# Mutating a minibinder against a cyanovirin-N domain-containing protein

The target was a cyanovirin-N domain-containing protein from Nectriaceae.

Target sequence: MKFFAALSLFAVSAIAADWGQSCDDEVLDNTTGILTAQCNNGDGKGTFVDAELDLYGCLKYTSSKISAPGGDGTFGDVCKDCSVYRLDDAIYGVLGVTRPWISCTCDGATEPVTLNLDITSITNVYGVLVCSR

Starting binder sequence: QVVEMRVSPRELESAIEVLRELARVDDERVRESAREVLRMLEELRRRGVVEVSPDFKWYMIVLLDYVREHDDDEAIRSLQRIVRALL

Computed backbone of the complex, before any changes:
């Protein structure tokens, strides 16, 4: 019931559709490039299931920027030491909203390269993480 | 819950002005949310304390969605300051 009530609070908000708002406990295995998370499966009962995504297969590193979709299988060759973490949303953070980010050390960059993974083609489709396109 | 004023008078007046504009937009949910928050801020201005509505977070989600959709950065910052002060 409490998960359903929480989902009702976000029912009319655009941020409710982003995968980072229906998944938690995400972990990146930076050796395999596999992202795992606990994702709401949309059954209306607050059920969370194990989800996996070949994250490095989804990500592209071009022009010193990480983006999704568009991966061609080379991301793990050019970006290393990646980690995934949560940051406050720039607008809704004052209300407790966080978004998953990735940070990597990438070829040709003197500073870590980052991307907000919640604002990408990655989606939670009934408990399955997909990289659309 | 009763909250004492934690914003400057200038910041409070700025937020009140934003809420008055939002109370006139062509969206019933936005107007209703704006009026409820405006009532709280006007009481805060008058008394220096206010009882924060249990629906305050919901009102602020509605208002922030609207101002974000309209790219009004100044309104966003004003509303964020009010959330920090009352929540």
């Amino acid at each position: 019931m409490k998960f359903f009530a929480a989902l009702s609070l976000f029912a009319v908000s655009a941020i409710a559709a982003d995968w980072g708002q229906s998944c938690d406990d995400e972990v990146l295995d930076n050796t395999t490039g596999i992202l795992t998370a606990q994702c709401n499966n949309g059954d209306g009962k607050g059920t969370f299931v194990d989800a996996e995504l070949d994250l490095y297969g989804c990500l592209k590193y071009t022009s010193s920027k990480i983006s999704a979709p568009g991966g061609d299988g080379t991301f793990g060759d050019v970006c290393k030491d990646c980690s995934v973490y949560r940051l406050d949303d720039a607008i809704y953070g004052v209300l407790g909203v966080t978004r998953p980010w990735i940070s990597c050390t990438c070829d040709g960059a003197t500073e870590p390269v980052t991307l907000n993974l919640d604002i990408t083609s990655i989606t939670n489709v009934y408990g399955v993480l997909v990289c659309s396109r | 819950q009763v909250v004492e004023m934690r914003v400057s008078p200038r910041e409070l007046e700025s937020a009140i002005e934003v809420l008055r504009e939002l109370a006139r937009v062509d969206d019933e949910r936005v107007r209703e949310s704006a009026r409820e928050v405006l009532r709280m801020l006007e009481e805060l201005r008058r008394r220096g304390v206010v009882e924060v509505s249990p629906d305050f977070k919901w009102y602020m989600i509605v208002l922030l969605d609207y101002v974000r959709e309209h790219d009004d950065d100044e309104a966003i910052r004003s509303l964020q300051r009010i959330v920090r002060a009352l929540l």

All structures and binding effects described here were computed rather than measured, and they may be mistaken.

1. The first design changed the binder's D65→Y. On helix 3, the aspartate had lain against the target's S13 and Y92 and hydrogen-bonded to both. Relative to the parent, here the starting binder, the mutation was predicted to be highly detrimental to binding. No reliable placement emerged, and the design was dropped. A bulky ring probably could not reproduce the short carboxylate's hydrogen bonds in the same space.

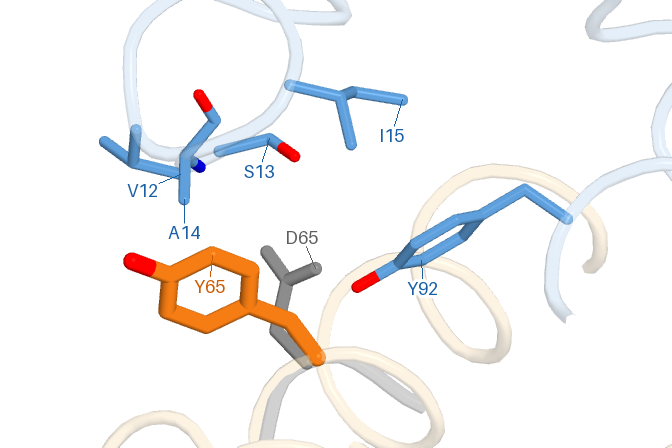
D65→Y near the target's S13 and Y92, with the old side chain gray, the new one orange and target residues blue. These views use one predicted model apiece and draw its polar contacts as dashes; the description keeps to bonds found in a majority of the models.

2. R29→W replaced an arginine on binder helix 2 that only grazed the target's V12. With it introduced, predicted affinity held steady, and the parent was kept. The tryptophan found no lasting contact, which suggested that a larger hydrophobic surface had little to offer at this edge.

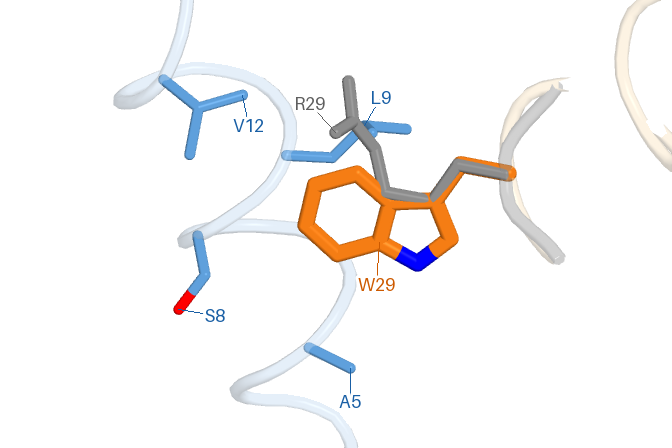
R29→W with the target's L9 and V12.

3. Q80→H altered a helix 4 glutamine that hydrogen-bonded to the target backbone at A90 and I91 and rested on V94. The variant showed essentially no change in computed affinity and was not adopted. Histidine kept the I91 bond and leaned on I91 and V94, but gave up the A90 bond. Elsewhere, binder D55 gained a salt bridge to target K2, while binder D65 and R84 lost their packing against S13 and V94, respectively. The gains and losses may have cancelled.

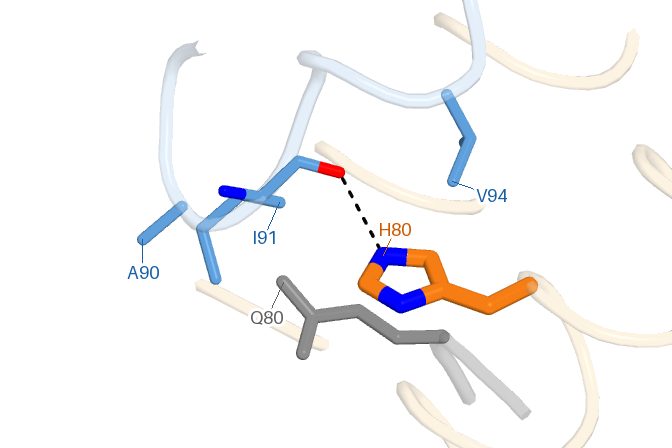
Q80→H with the target's A90, I91 and V94.

4. L64→I and D65→I came together on helix 3, where the leucine had touched the target's I91 and Y92 and the aspartate had bonded to S13 and Y92. The modelled interaction lost much of the parent's strength, with no dependable binding mode, and the pair was discarded. Isoleucine cannot make the aspartate's hydrogen bonds, and adjacent β-branched residues may strain a helix, but neither mutation could be blamed alone.

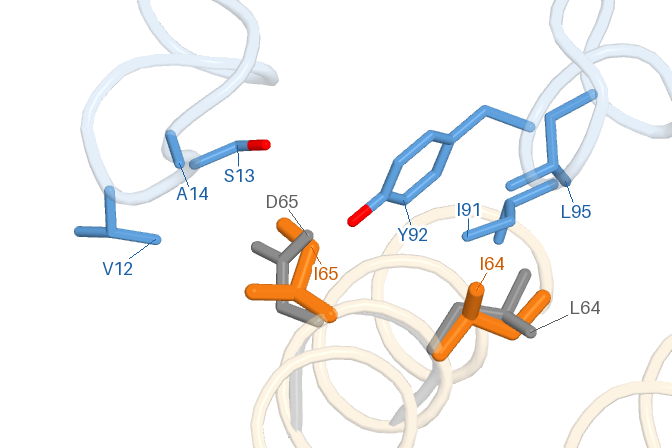
L64→I and D65→I with the target's S13, I91 and Y92.

5. The next design combined R68→W and V83→W. The arginine, on helix 3, had lain along the target's I91 and Y92 and hydrogen-bonded to the latter, while the valine, on helix 4, had met V94 and L95. The predicted outcome was a large loss of binding, so the parent stayed. The complex could not be modelled with confidence, perhaps because one or both indoles crowded the interface.

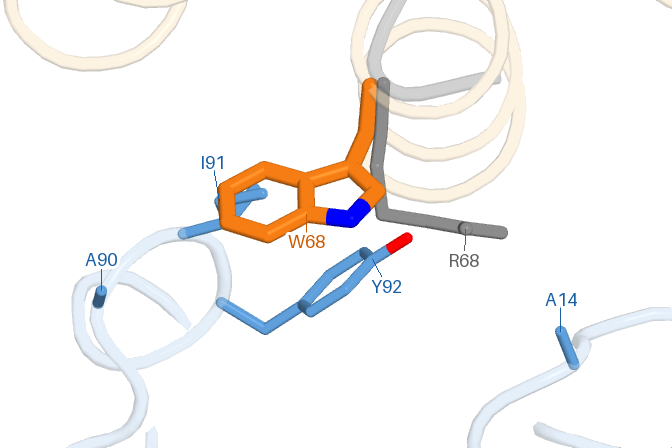
R68→W, one of the two mutations, with the target's I91 and Y92.

6. I61→V and L64→F both fell on helix 3. The isoleucine had only brushed the target's L95, and the leucine had rested on I91 and Y92. The resulting complex was predicted to be tighter, and this design became the parent. V61 now touched L9, and F64 kept the leucine's partners while reaching V94 and L95, although binder K57 lost its contact with L95. The phenyl ring plausibly covered this hydrophobic patch more fully, though the gain belonged to the pair.

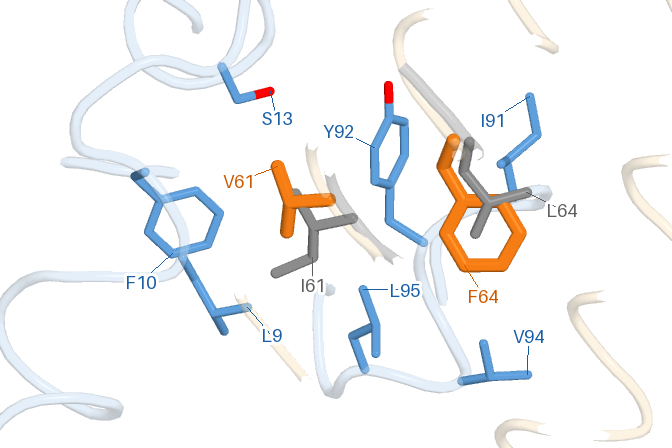
I61→V and L64→F with the target's L9, I91, Y92, V94 and L95.

7. F64→Y added a hydroxyl to the ring that sat among the target's I91, Y92, V94 and L95. This was predicted to be very harmful to binding, and phenylalanine was retained. The variant had no convincing placement. The likeliest explanation was a snug, nonpolar site with neither room nor a hydrogen-bonding partner for the hydroxyl.

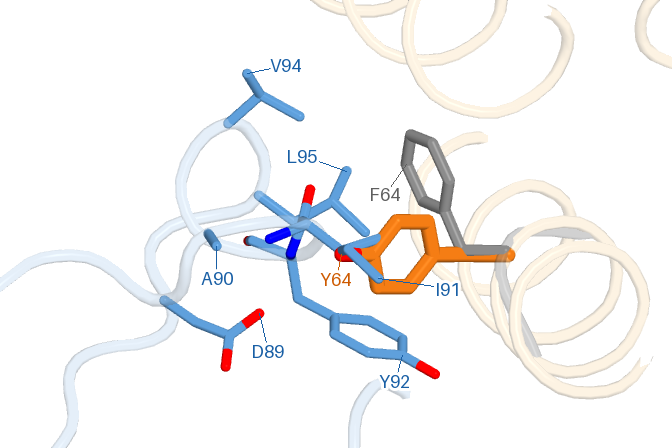
F64→Y with the target's I91, Y92, V94 and L95.

8. V61→F changed the binder valine whose contact was the target's L9. Predicted affinity rose, and the mutation was carried forward in a new parent. F61 kept L9 and also reached S13, Y92, L95 and V97, while binder R29 stopped packing against V12. The ring apparently filled space that valine had left empty, bridging the target's N-terminal segment and the patch around Y92.

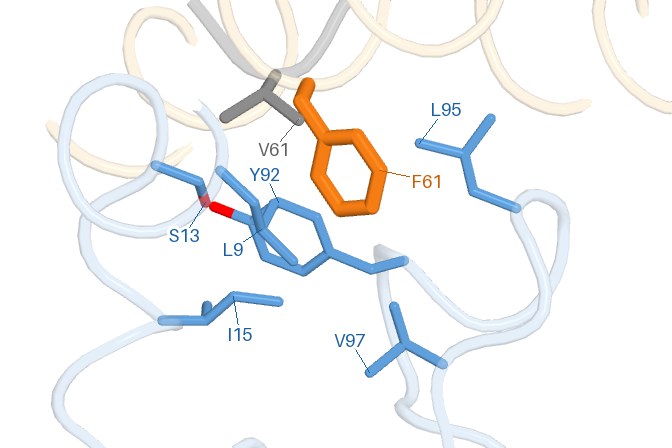
V61→F with the target's L9, S13, Y92, L95 and V97.

9. W58→D replaced a helix 3 tryptophan that leaned on the target's L9. The variant gave about the same computed affinity, and the parent was kept. The aspartate touched V12 instead. That so drastic a swap was tolerated suggested that the indole contributed little, perhaps because F61 also covered L9.

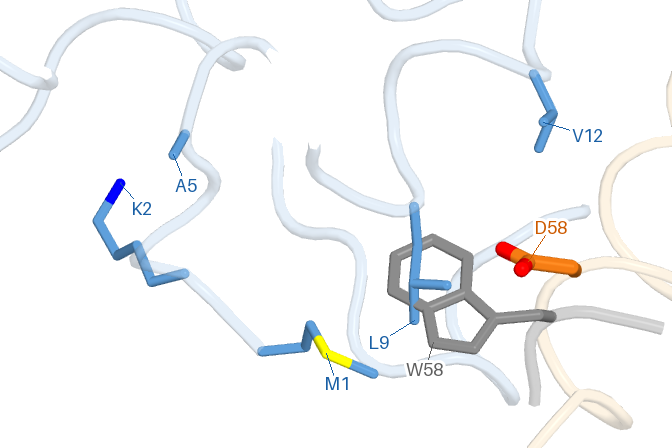
W58→D with the target's L9 and V12.

10. W58→V was paired with V83→W, altering the binder's contact with target L9 and its contact with V94 and L95. The modelled interaction was far weaker than the parent's, with no settled binding mode, and the design was set aside. Because position 58 had tolerated aspartate, excess bulk at 83 was the stronger suspect, although it was not tested alone.

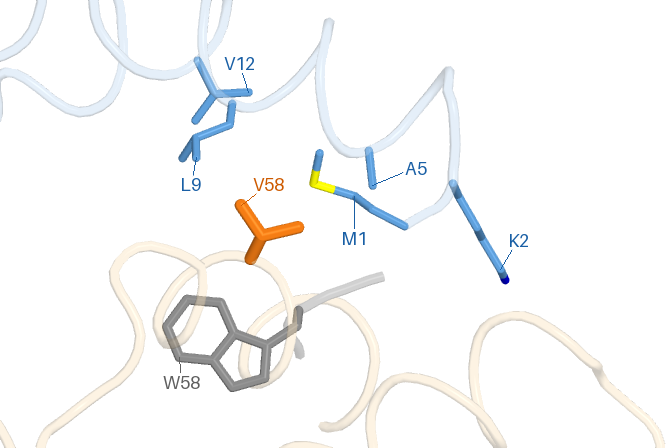
W58→V, one of the two mutations, with the target's L9 and V12.

11. R68→K came with V83→M. The arginine had lain on the target's I91 and Y92 and bonded to Y92, close to the like charge of target R99, and the valine had touched V94 and L95. The predicted result was a severe loss of binding, and neither mutation was kept. No trustworthy complex emerged. Lysine retains the charge without the flat guanidinium group, and methionine is longer than valine, so either could have upset the fit.

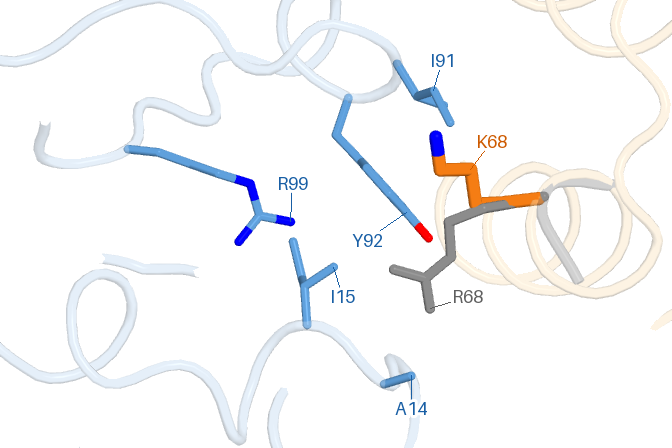
R68→K, one of the two mutations, with the target's I91, Y92 and R99.

12. R29→E was combined with V83→F. In this parent, the arginine hydrogen-bonded to the backbone of the target's V12, and the valine still met V94 and L95. The complex was expected to be much looser, and the parent stood. The binder could not be placed reliably. Glutamate could not donate the arginine's bond, but position 29 had earlier accepted tryptophan, so suspicion again leaned toward the larger residue at 83.

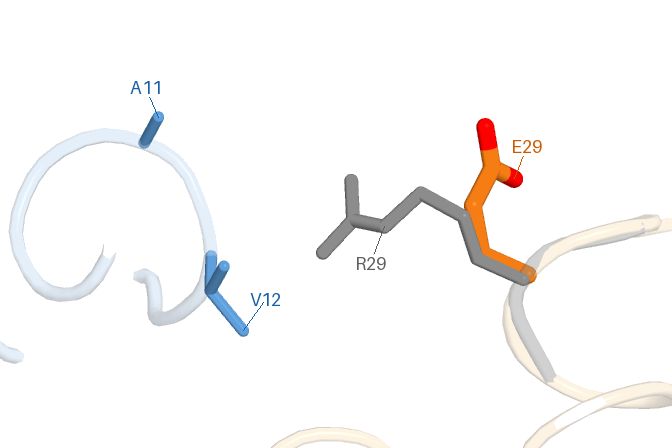
R29→E, one of the two mutations, with the target's A11 and V12.

13. R68→I removed the binder arginine that contacted the target's I91 and Y92 and sat near R99. It was predicted to be detrimental to binding and was not retained. Isoleucine still touched I91 and Y92, and binder D65 gained packing against A14, but the hydrogen bond from position 68 to Y92 was gone. The arginine's bond and reach were presumably worth more than any relief of repulsion from R99.

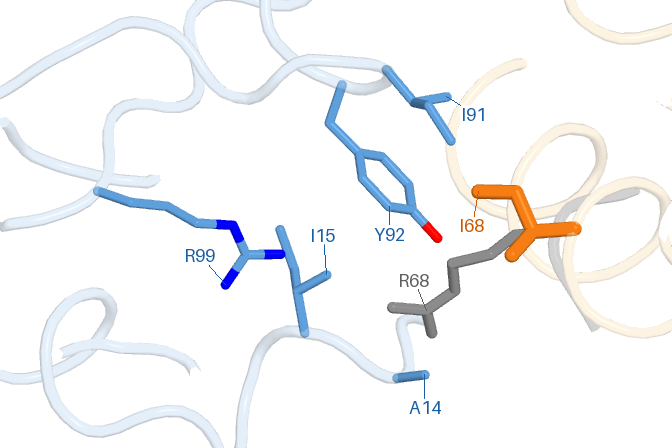
R68→I with the target's I91, Y92 and R99.

14. W58→Q and Q80→E replaced the tryptophan on the target's L9 and the glutamine that bonded to the A90 and I91 backbone and touched V94. Predicted affinity fell sharply, and the pair was dropped. Q58 merely skimmed V12, E80 kept V94 but lost both backbone bonds, and binder R84 came away from V94. Unlike glutamine or histidine, a carboxylate cannot donate to backbone carbonyls, which made position 80 the likelier, though unproven, cause.

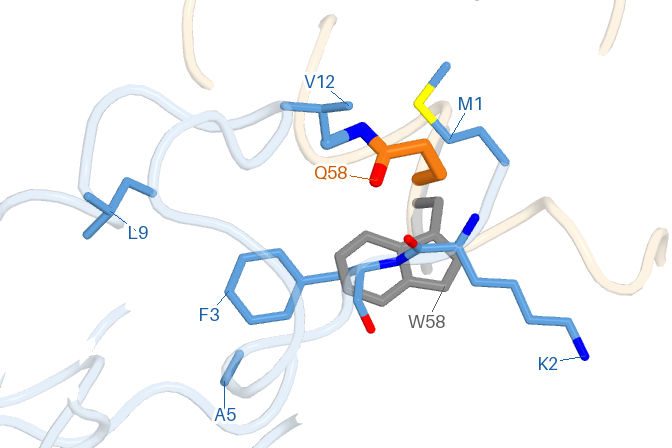
W58→Q, one of the two mutations, with the target's L9 and V12.

15. D65→M changed an aspartate that, in this parent, touched the target's S13 and hydrogen-bonded to S13, Y92 and the A14 backbone. The variant showed a large loss in computed affinity and was passed over. Methionine lay against A14 and Y92, but the binder shifted and its R68 lost the bond to Y92. The aspartate seemed to hold a polar network in register, which nonpolar contact could not do.

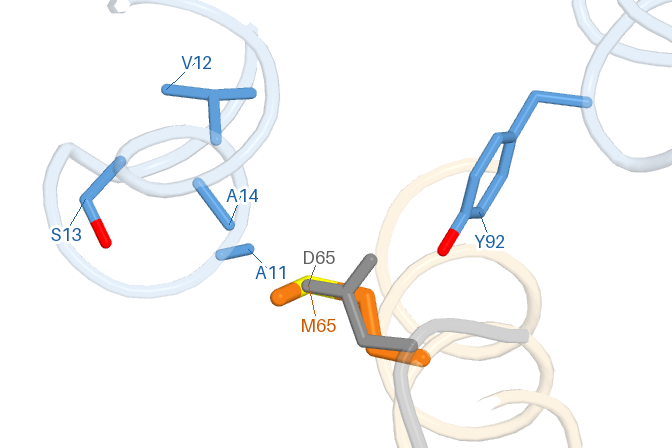
D65→M with the target's S13, A14 and Y92.

16. D65→F was joined by Q80→L, replacing the binder's hydrogen-bonding partners for target S13, A14 and Y92 and for the A90 and I91 backbone. The modelled interaction fell far short of the parent's, which remained in place. No credible binding mode was found. Earlier results at 65 suggested that this mutation could have sufficed, but the leucine's share was unknown.

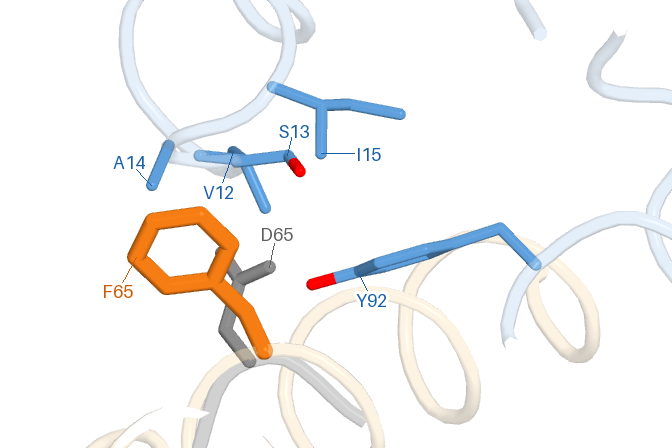
D65→F, one of the two mutations, with the target's S13, A14 and Y92.

17. F61→I restored the starting residue where the ring had contacted the target's L9, S13, Y92, L95 and V97. The predicted outcome was a loss of binding, and phenylalanine stayed. Isoleucine came only lightly against S13, Y92 and L95. Like valine, it was probably too small to span the site.

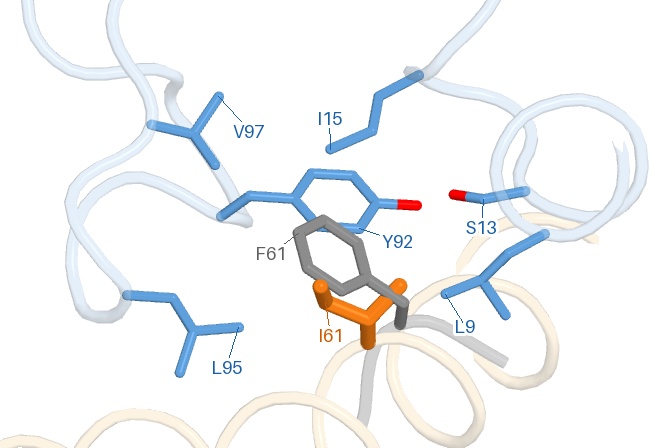
F61→I with the target's L9, S13, Y92, L95 and V97.

The best design overall was design 8, which carried I61→F and L64→F relative to the start. It was predicted to bind far better than the starting binder, with a confidently modelled interface.

Final binder sequence: QVVEMRVSPRELESAIEVLRELARVDDERVRESAREVLRMLEELRRRGVVEVSPDFKWYMFVLFDYVREHDDDEAIRSLQRIVRALL

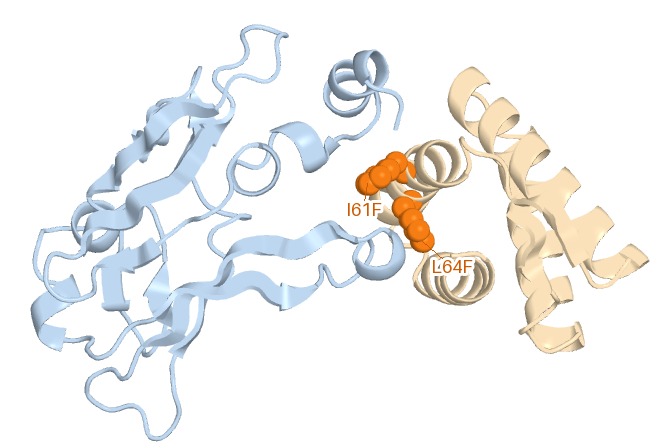
The final complex, with the target pale blue, the binder pale orange and side chains that differ from the start as orange spheres.

The predictions favored a hydrophobic core bordered by specific hydrogen bonds, supplied mainly by binder helices 3 and 4. Phenylalanine suited both core positions, with 61 bridging the target's L9 to Y92, L95 and V97, and 64 covering I91, Y92, V94 and L95. Smaller aliphatic residues at 61 and tyrosine at 64 were disfavored. Binder M60, I76 and R84 added packing but were never varied.

At the border, the models favored aspartate at binder position 65 for the target's S13, A14 and Y92, and arginine at 68 for Y92. Aromatic or nonpolar replacements there fared poorly. Position 80 appeared to need a hydrogen-bond donor, glutamine or histidine, for the target's loop backbone at I91. Valine was the safest choice at 83, since every design that enlarged it lost heavily in predicted binding, though always alongside another mutation. Positions 29 and 58 each tolerated a drastic single change, with no predicted gain.